Engineer: The target is an SH3 domain-containing protein from Cyanophyceae, possibly just one domain of it: MNAPVKVRVIEAYTTPYPNPVKFEVGEQVSLGQRDDEYPGWIWVTASGGKEGWAPEVLLDIDASGSRATALETYSARELNTHEEEILTVYRELNEWYWVCNADGQMGWVPIKTVTRL

The starting binder is a nanobody: QVQLQESGGGLVQPGGSLRLSCAASGFTSSNIIVGWFRQAPGKEREFVAASYSAYGFTNYADSVKGRFTISTDNAKNTVYLQMNSLNSGDTAVYYCAAMRPKRYVRLTVSDFDYWGQGTQVTVSS

The predicted pose of the binder on its target:
């Protein structure tokens, strides 16, 4: 395994979603609209009523297109960032990185807001 | 059909207060970011404040932090902007705007899908 990629924040990001949706593998969720700008992200409602964006590839969507079963455990958590912050990249999906900051917090950030080191 | 209607603008002396209202209707989801923008003559429309009522999110432009407060009445689908300690730099047409959830939100004019007609706020002695 190669070492995780490090990136530097070039544009601060502030999440509008402070209560991120989460679901467990095998959980059924309800589906809403897909995002127009970022393909592969779909709005989901999990049990308990929390809503948010999830990668469609993590979902086994049923024939109706309105419900899905989660293929893996997922959190929509996003990080607030500030310029010059260094983040460690663990996953890339659909133009977003799943990263870890210096405080050990993990979450999604837009790839366009960072640059590779 | 989404509709936004602003009210509460007017003339006020420096140091005074106004409360703007934005009545929103026609949304198919409760997960709506509603915000306020303003445009002074000859200037670009600029972000003032936003609220995402489903999550208690609020965000303010630096120029208004501590003076303006955004709040919501979910039963009435109404968003308020309480403006205190007004000064001449706050003179502008204030617009209510709304956006559907988007994967990447910057709170800029381009993010907002729906706009009201605007209400004039004038701060003069």
């Amino acid at each position: 395994m190669n070492a995780p990629v490090k990136v530097r924040v070039i544009e601060a990001y502030t999440t509008p979603y402070p209560n991120p949706v989460k679901f467990e593998v095998g959980e059924q969720v309800s589906l809403g609209q897909r995002d127009d700008e970022y393909p592969g992200w779909i709005w989901v409602t999990a049990s308990g009523g929390k809503e948010g964006w999830a990668p469609e590839v993590l979902l086994d969507i049923d024939a109706s297109g309105s419900r899905a079963t989660a293929l893996e455990t997922y959190s929509a958590r996003e990080l607030n960032t500030h310029e010059e912050e260094i983040l460690t990249v663990y996953r890339e999906l659909n133009e977003w990185y799943w990263v870890c900051n210096a405080d050990g917090q993990m979450g999604w950030v837009p790839i366009k807001t960072v640059t590779r080191l | 059909q989404v509709q936004l209607q602003e009210s509460g603008g007017g003339l006020v002396q420096p140091g005074g207060s106004l409360r703007l209202s934005c009545a929103a209707s026609g949304f198919t989801s409760s997960n709506i970011i509603v915000g306020w923008f303003r445009q002074a003559p000859g200037k670009e429309r600029e972000f003032v404040a936003a609220s995402y009522s489903a999550y208690g999110f609020t965000n303010y432009a630096d120029s208004v932090k501590g003076r303006f407060t955004i709040s919501t009445d979910n039963a009435k689908n109404t968003v308020y902007l309480q403006m205190n300690s007004l000064n001449s730099g706050d003179t502008a047409v204030y617009y209510c705007a709304a956006m559907r959830p988007k994967r990447y939100v910057r709170l800029t004019v381009s993010d907002f899908d729906y706009w009201g007609q605007g209400t004039q706020v004038t701060v003069s002695s």

How does it sit?

Analyst: Numbering runs sequentially along each chain, not by an antibody scheme. The binder's CDR3 lies across an aromatic patch that includes the target's Tyr38, Trp41, Trp43, Trp53 and Trp96. CDR2 rests on the target's Pro16 and Pro18, and CDR1 reaches its Trp43 and Glu51. Nothing here is measured; all structures and effects on binding are model predictions.

Engineer: What does the edit Ser29Arg do in the binder's CDR1?

Analyst: Ser29 has no stable contact with the target. Predicted affinity is essentially unchanged, and the edit is dropped. Arginine finds no partner either.

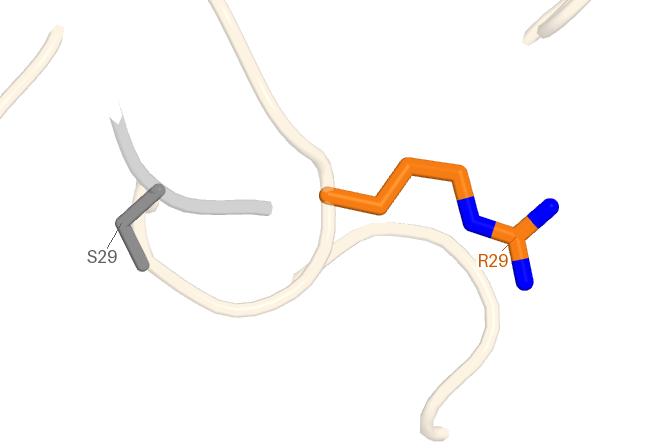
Ser29Arg, with no target residue near enough to draw; close-ups show old side chains in gray, new ones in orange and target residues in blue. The close-ups each come from a single predicted structure, whose polar contacts are dashed; some don't hold up in repeat predictions, and the text doesn't count them.

Engineer: And Tyr55Lys with Tyr104Leu?

Analyst: Tyr55 in CDR2 rests on the target's Pro18. Tyr104 in CDR3 hydrogen-bonds to its Glu11 and touches Tyr13, Tyr38, Pro110 and Lys112. The pair ranks about level, so neither stays. Lys55 forms a salt bridge with Glu51, while Leu104 loses the hydrogen bond and lies against Tyr13, Tyr38 and Trp96. Gains and losses may cancel.

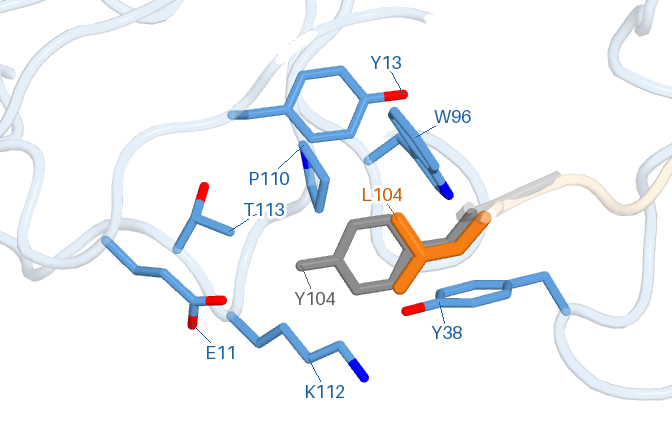
Tyr104Leu among the target's Glu11, Tyr13, Tyr38, Trp96, Pro110 and Lys112.

Engineer: What about Tyr52Met in CDR2?

Analyst: Tyr52 leans on the target's Pro16. The variant is predicted to bind about equally well and is set aside. Methionine also reaches Tyr17 and Pro18, but the binder's Asn31 loses its hydrogen bond to Glu51, perhaps offsetting that.

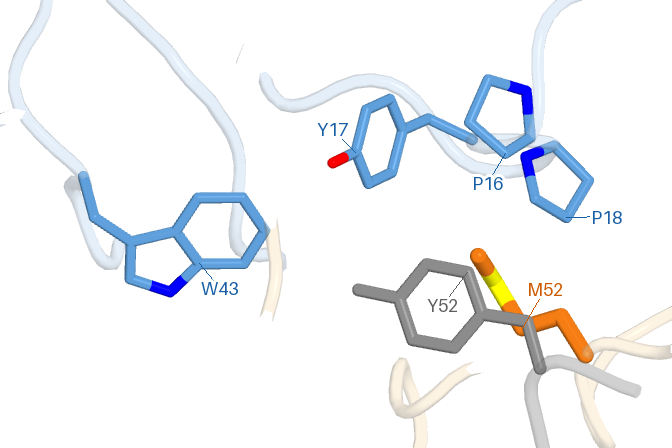
Tyr52Met beside the target's Pro16, Tyr17 and Pro18.

Engineer: How does Val105Arg fare?

Analyst: Val105, in CDR3, also touches the target's Pro16. Predicted affinity decreases sharply, so valine stays. The variant has no reliable modelled pose; a long, charged side chain may simply not fit against that proline.

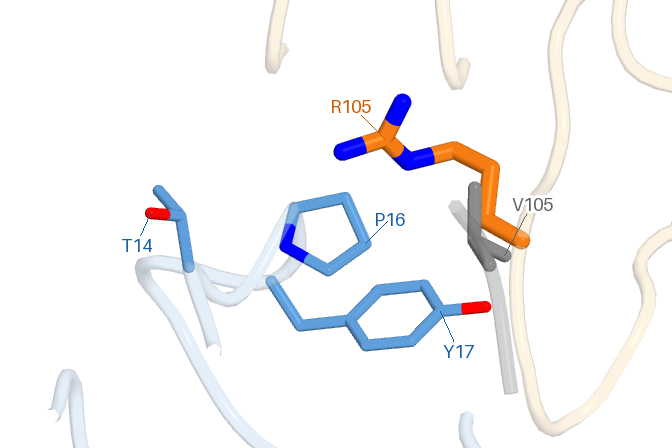
Val105Arg near the target's Thr14, Pro16 and Tyr17.

Engineer: Suppose Tyr52Glu and Tyr55Gln come together.

Analyst: The two tyrosines contact the target's Pro16 and Pro18, respectively. This variant is expected to be a stronger binder and becomes the best design so far. Glu52 makes no lasting contact, but Gln55 lies against Tyr17 and Pro18 and forms hydrogen bonds with Asn19 involving both backbones. Those bonds plausibly help, though the step cannot separate the edits.

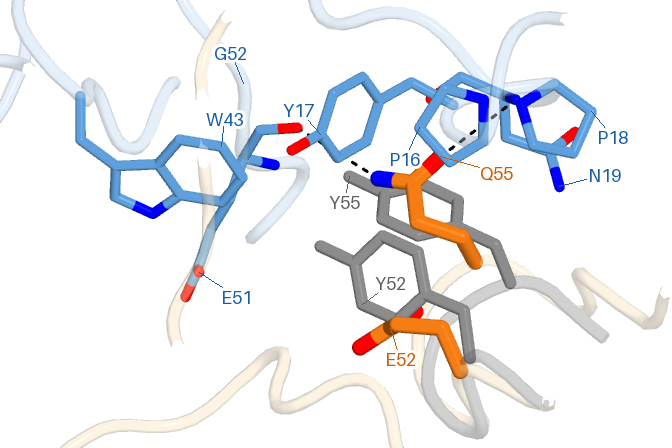
Tyr55Gln and Tyr52Glu along the target's Pro16, Tyr17, Pro18 and Asn19.

Engineer: On that design, what does Lys102Ser do?

Analyst: Lys102 in CDR3 hydrogen-bonds through its backbone to the target's Tyr17 and Trp53. Serine ranks far worse and is rejected. Those bonds survive, but neighbors shift: the binder's Pro101 loses Trp43, Arg103 stops packing against Asp35, and Asn31 trades Glu51 for Gln33. Lysine may help seat the loop.

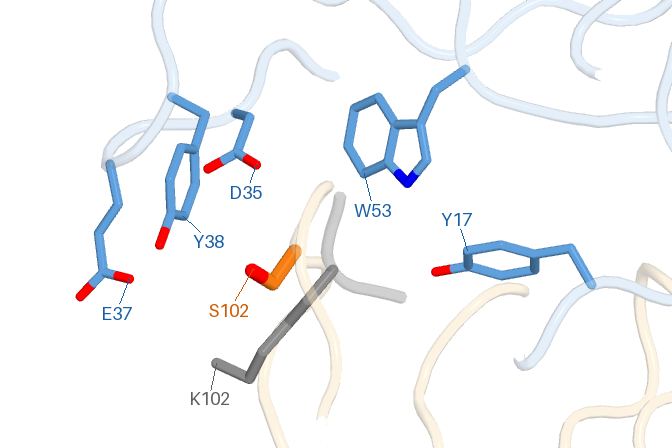
Lys102Ser with the target's Tyr17, Asp35, Glu37, Tyr38 and Trp53.

Engineer: And Phe57Leu with Arg100Lys?

Analyst: Here Phe57 in CDR2 covers the target's Thr15 and Pro16, and Arg100 in CDR3 forms a salt bridge with its Asp36. The pair is inferior by the score, so both revert. Leu57 touches Pro16 and Pro18, Lys100 loses the bridge, and the binder's Gln55 and Asn31 each lose a hydrogen bond. Either edit could be responsible.

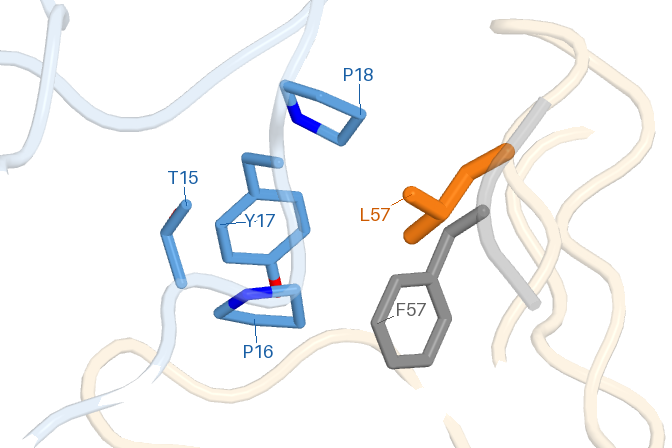
Phe57Leu against the target's Thr15, Pro16, Tyr17 and Pro18.

Engineer: What happens with Lys102Tyr?

Analyst: Lysine's contacts are again those backbone bonds to the target's Tyr17 and Trp53. Predicted affinity decreases, and lysine remains. Tyrosine keeps both bonds, so the contacts don't explain the loss. Positive charge may suit a surface with acidic residues such as Asp35.

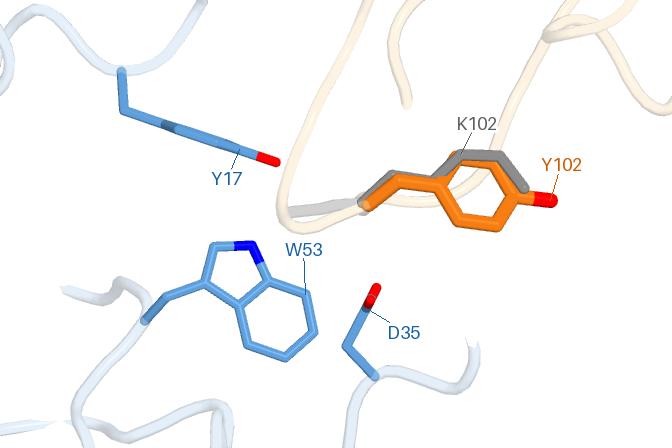
Lys102Tyr near the target's Tyr17, Asp35 and Trp53.

Engineer: And if Arg100Lys accompanies Lys102Tyr?

Analyst: Arg100 pairs with the target's Asp36, and Lys102 bonds to Tyr17 and Trp53. The combination is predicted to bind much worse than the best design so far and is discarded. All those interactions persist. The drop exceeds that of Lys102Tyr alone, suggesting that Arg100Lys carries a cost the contacts don't reveal.

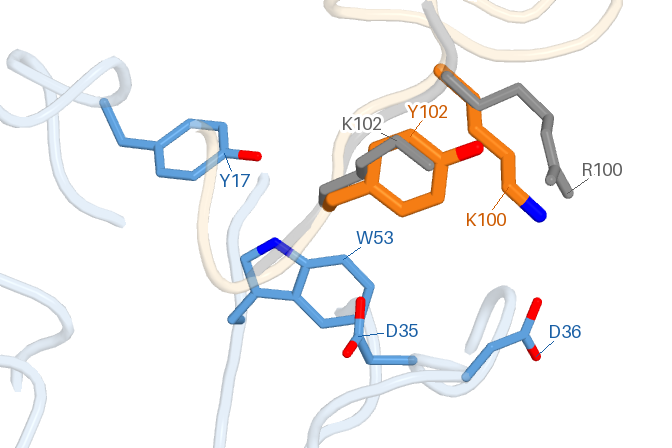
Lys102Tyr and Arg100Lys with the target's Tyr17, Asp35, Asp36 and Trp53.

Engineer: What about Asn31Tyr in CDR1?

Analyst: Asn31 touches the target's Trp43 and hydrogen-bonds to Glu51. Predicted affinity increases, making this the best design so far. Tyr31 gives up Glu51 but sets its ring against Tyr17 and Trp43 and hydrogen-bonds to the backbone of Pro16. It probably suits this spot by combining aromatic packing with a polar tip.

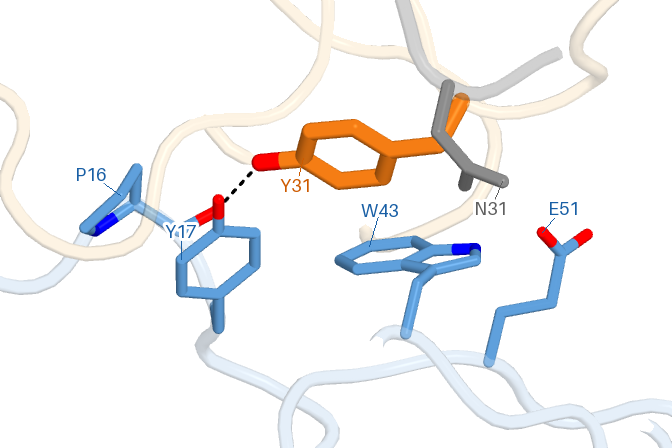
Asn31Tyr among the target's Pro16, Tyr17, Trp43 and Glu51.

Engineer: With Tyr31 in place, how do Gly56Arg and Phe57Gln fare?

Analyst: Gly56 only grazes the target's Pro18, while Phe57 now spans Thr15, Pro16 and Pro18. A much weaker binder is expected, and neither edit is kept. Arg56 finds no partner, Gln57 retains only Pro18, and the binder's Gln55 loses Tyr17 and a hydrogen bond to Glu51's backbone. Losing the ring may matter, but so may replacing a flexible glycine.

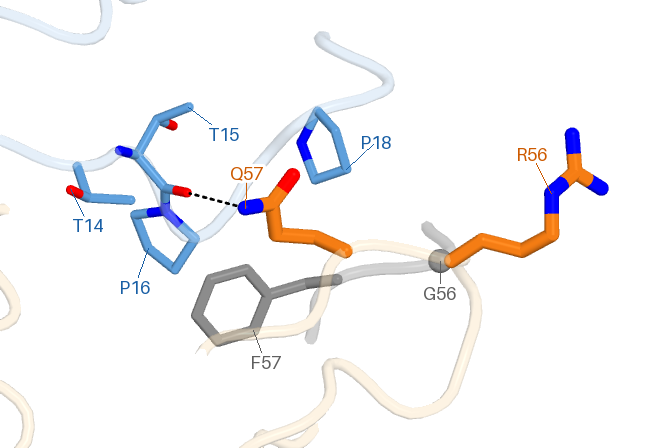
Phe57Gln and Gly56Arg near the target's Thr15, Pro16 and Pro18.

Engineer: And Tyr31Phe with Phe57Lys?

Analyst: Tyr31 engages the target's Pro16, Tyr17 and Trp43; Phe57 covers Thr15, Pro16 and Pro18. This step ranks far worse, so both are restored. Phe31, lacking the hydroxyl, holds no stable contact. Lys57 bonds to Thr15's backbone and touches Pro18, while the binder's Gln55 loses hydrogen bonds to the backbones of Asn19 and Glu51. Both edits may contribute.

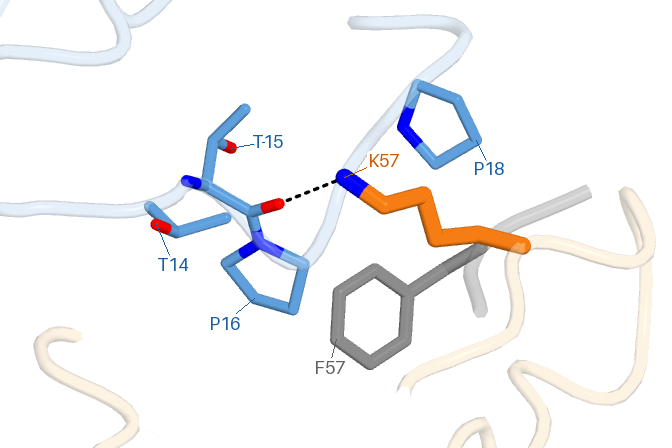
Phe57Lys beside the target's Thr14, Thr15, Pro16 and Pro18.

Engineer: What does Arg103Phe do in CDR3?

Analyst: Arg103 nestles among the target's Asp35, Tyr38, Trp41, Trp53 and Trp96, bonds through its backbone to Asp35, and forms a salt bridge with Glu78. Predicted affinity decreases greatly, and the edit goes. Phenylalanine keeps the packing and backbone bond but loses the bridge, and the binder's Tyr104 loses its bond to Glu11. The pocket seems to need a cation, which aromatic rings also attract.

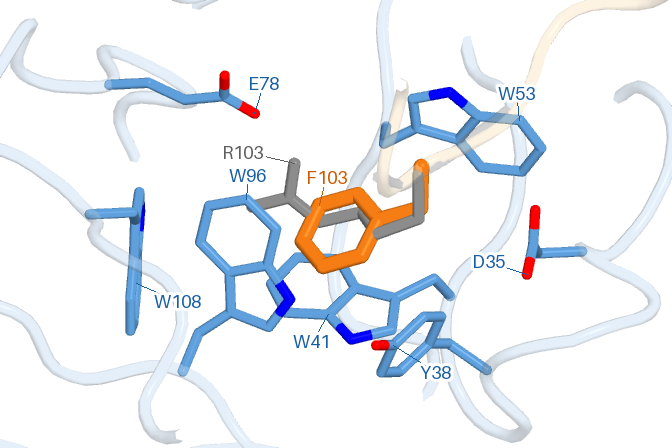
Arg103Phe among the target's Asp35, Tyr38, Trp41, Trp53, Glu78 and Trp96.

Engineer: And Arg103Lys?

Analyst: The starting point is the same arginine, between the target's rings and Glu78. Lysine ranks about the same, so arginine stays. Lys103 preserves the packing, backbone bond and salt bridge, supporting the inference that positive charge matters more here than arginine's shape.

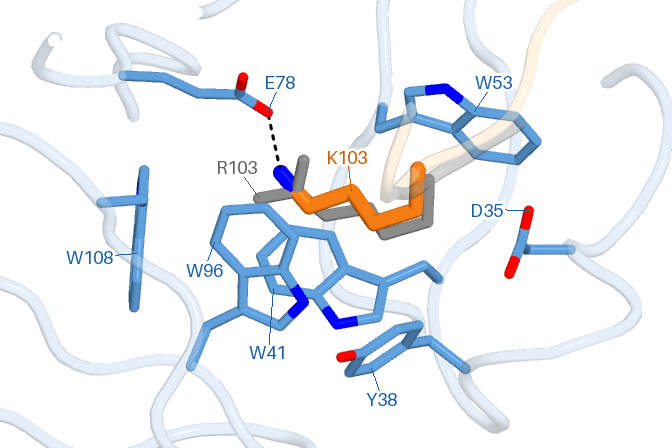
Arg103Lys among the target's Asp35, Tyr38, Trp41, Trp53, Glu78 and Trp96.

Engineer: What about Phe57Val by itself?

Analyst: Phe57 lies across the target's Thr15, Pro16 and Pro18. Valine is far inferior by the score and is dropped. It reaches only Pro18, and the binder's Gln55 again loses Tyr17 and its bond to Glu51. This isolates position 57: a broad ring probably both covers the prolines and steadies Gln55.

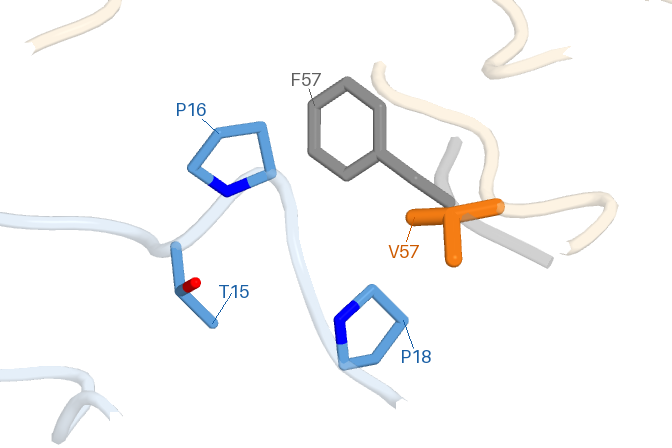
Phe57Val against the target's Thr15, Pro16 and Pro18.

Engineer: How do Pro101Thr and Lys102Leu do together?

Analyst: Pro101 in CDR3 sits on the target's Trp43 and Trp53, and Lys102 makes its backbone bonds to Tyr17 and Trp53. The pair is predicted to bind far worse, so neither carries forward. Thr101 adds Tyr17 and Leu102 keeps the bonds, but the binder's Gln55 and Phe57 lose contacts. Earlier steps make removing lysine a suspect, though threonine's share is unknown.

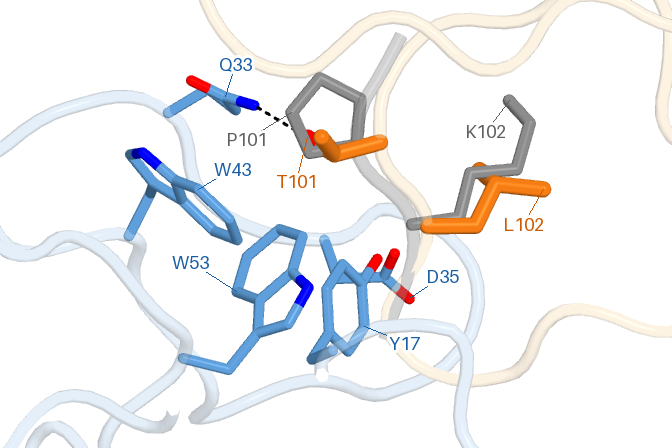
Pro101Thr and Lys102Leu near the target's Tyr17, Asp35, Trp43 and Trp53.

Engineer: And Pro101Ala?

Analyst: The proline rests against the target's Trp43 and Trp53. Alanine ranks better and joins the best design so far. It keeps both tryptophans and adds Tyr17. Threonine also reached Tyr17, so that contact may not be the whole explanation; a small side chain and a freer backbone may let the loop settle.

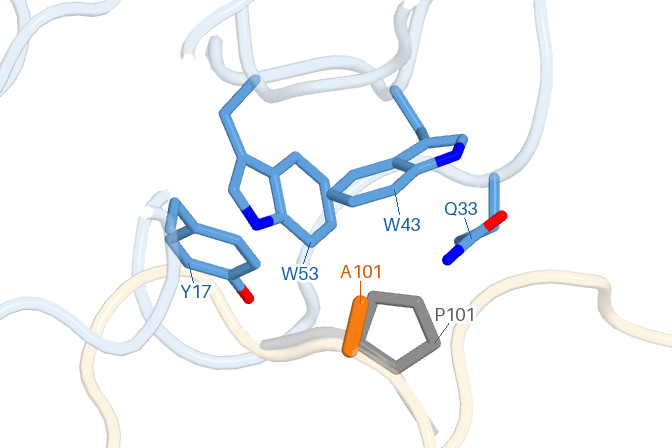
Pro101Ala among the target's Tyr17, Trp43 and Trp53.

Engineer: What does Tyr104Glu do?

Analyst: Tyr104 hydrogen-bonds to the target's Glu11 and contacts Tyr13, Tyr38, Pro110 and Lys112. The variant is expected to be a weaker binder, so tyrosine stays. Glu104 gains a salt bridge with Lys112 and a hydrogen bond to Tyr38, but leaves Tyr13 and sits close to Glu11 and Glu37. Repulsion probably outweighs the gains.

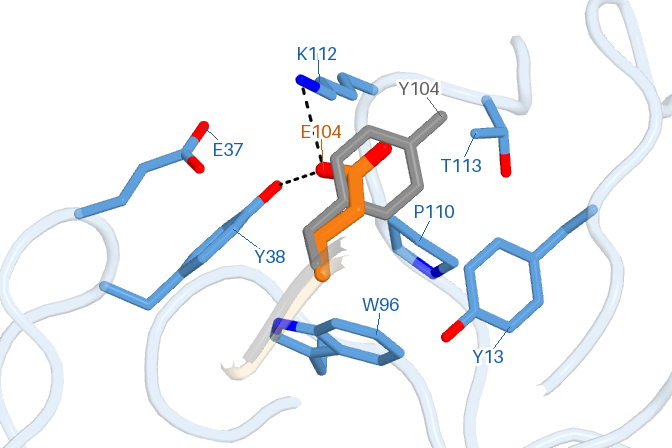
Tyr104Glu with the target's Tyr13, Glu37, Tyr38, Trp96, Pro110 and Lys112.

Engineer: Which design comes out best overall?

Analyst: The one carrying Asn31Tyr, Tyr52Glu, Tyr55Gln and Pro101Ala. It is predicted to bind far better than the start, with a confidently modelled interface.

Its sequence is: QVQLQESGGGLVQPGGSLRLSCAASGFTSSYIIVGWFRQAPGKEREFVAASESAQGFTNYADSVKGRFTISTDNAKNTVYLQMNSLNSGDTAVYYCAAMRAKRYVRLTVSDFDYWGQGTQVTVSS

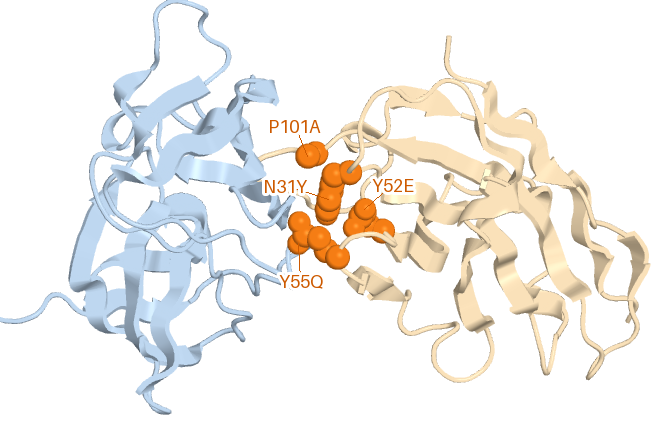
The final complex, with the target in pale blue, the binder in pale orange and side chains that differ from the start as orange spheres.

Engineer: So what does this target want from a binder?

Analyst: In the binder's CDR3, the predictions favor arginine or lysine at 103, reaching the target's Glu78 through the aromatic pocket. Around it they favor alanine at 101, lysine at 102, valine at 105 and, less certainly, arginine at 100. Tyrosine suits 104, and leucine may be tolerated.

Along the target's Thr15 to Asn19, they favor binder tyrosine at 31 for packing and a hydrogen bond, phenylalanine at 57 to cover the prolines, and glutamine at 55, seen only together with glutamate at 52.

They argue against removing the positive charge at 102 or 103, shrinking 57, putting arginine at 105, or placing an acid at 104 beside the target's glutamates.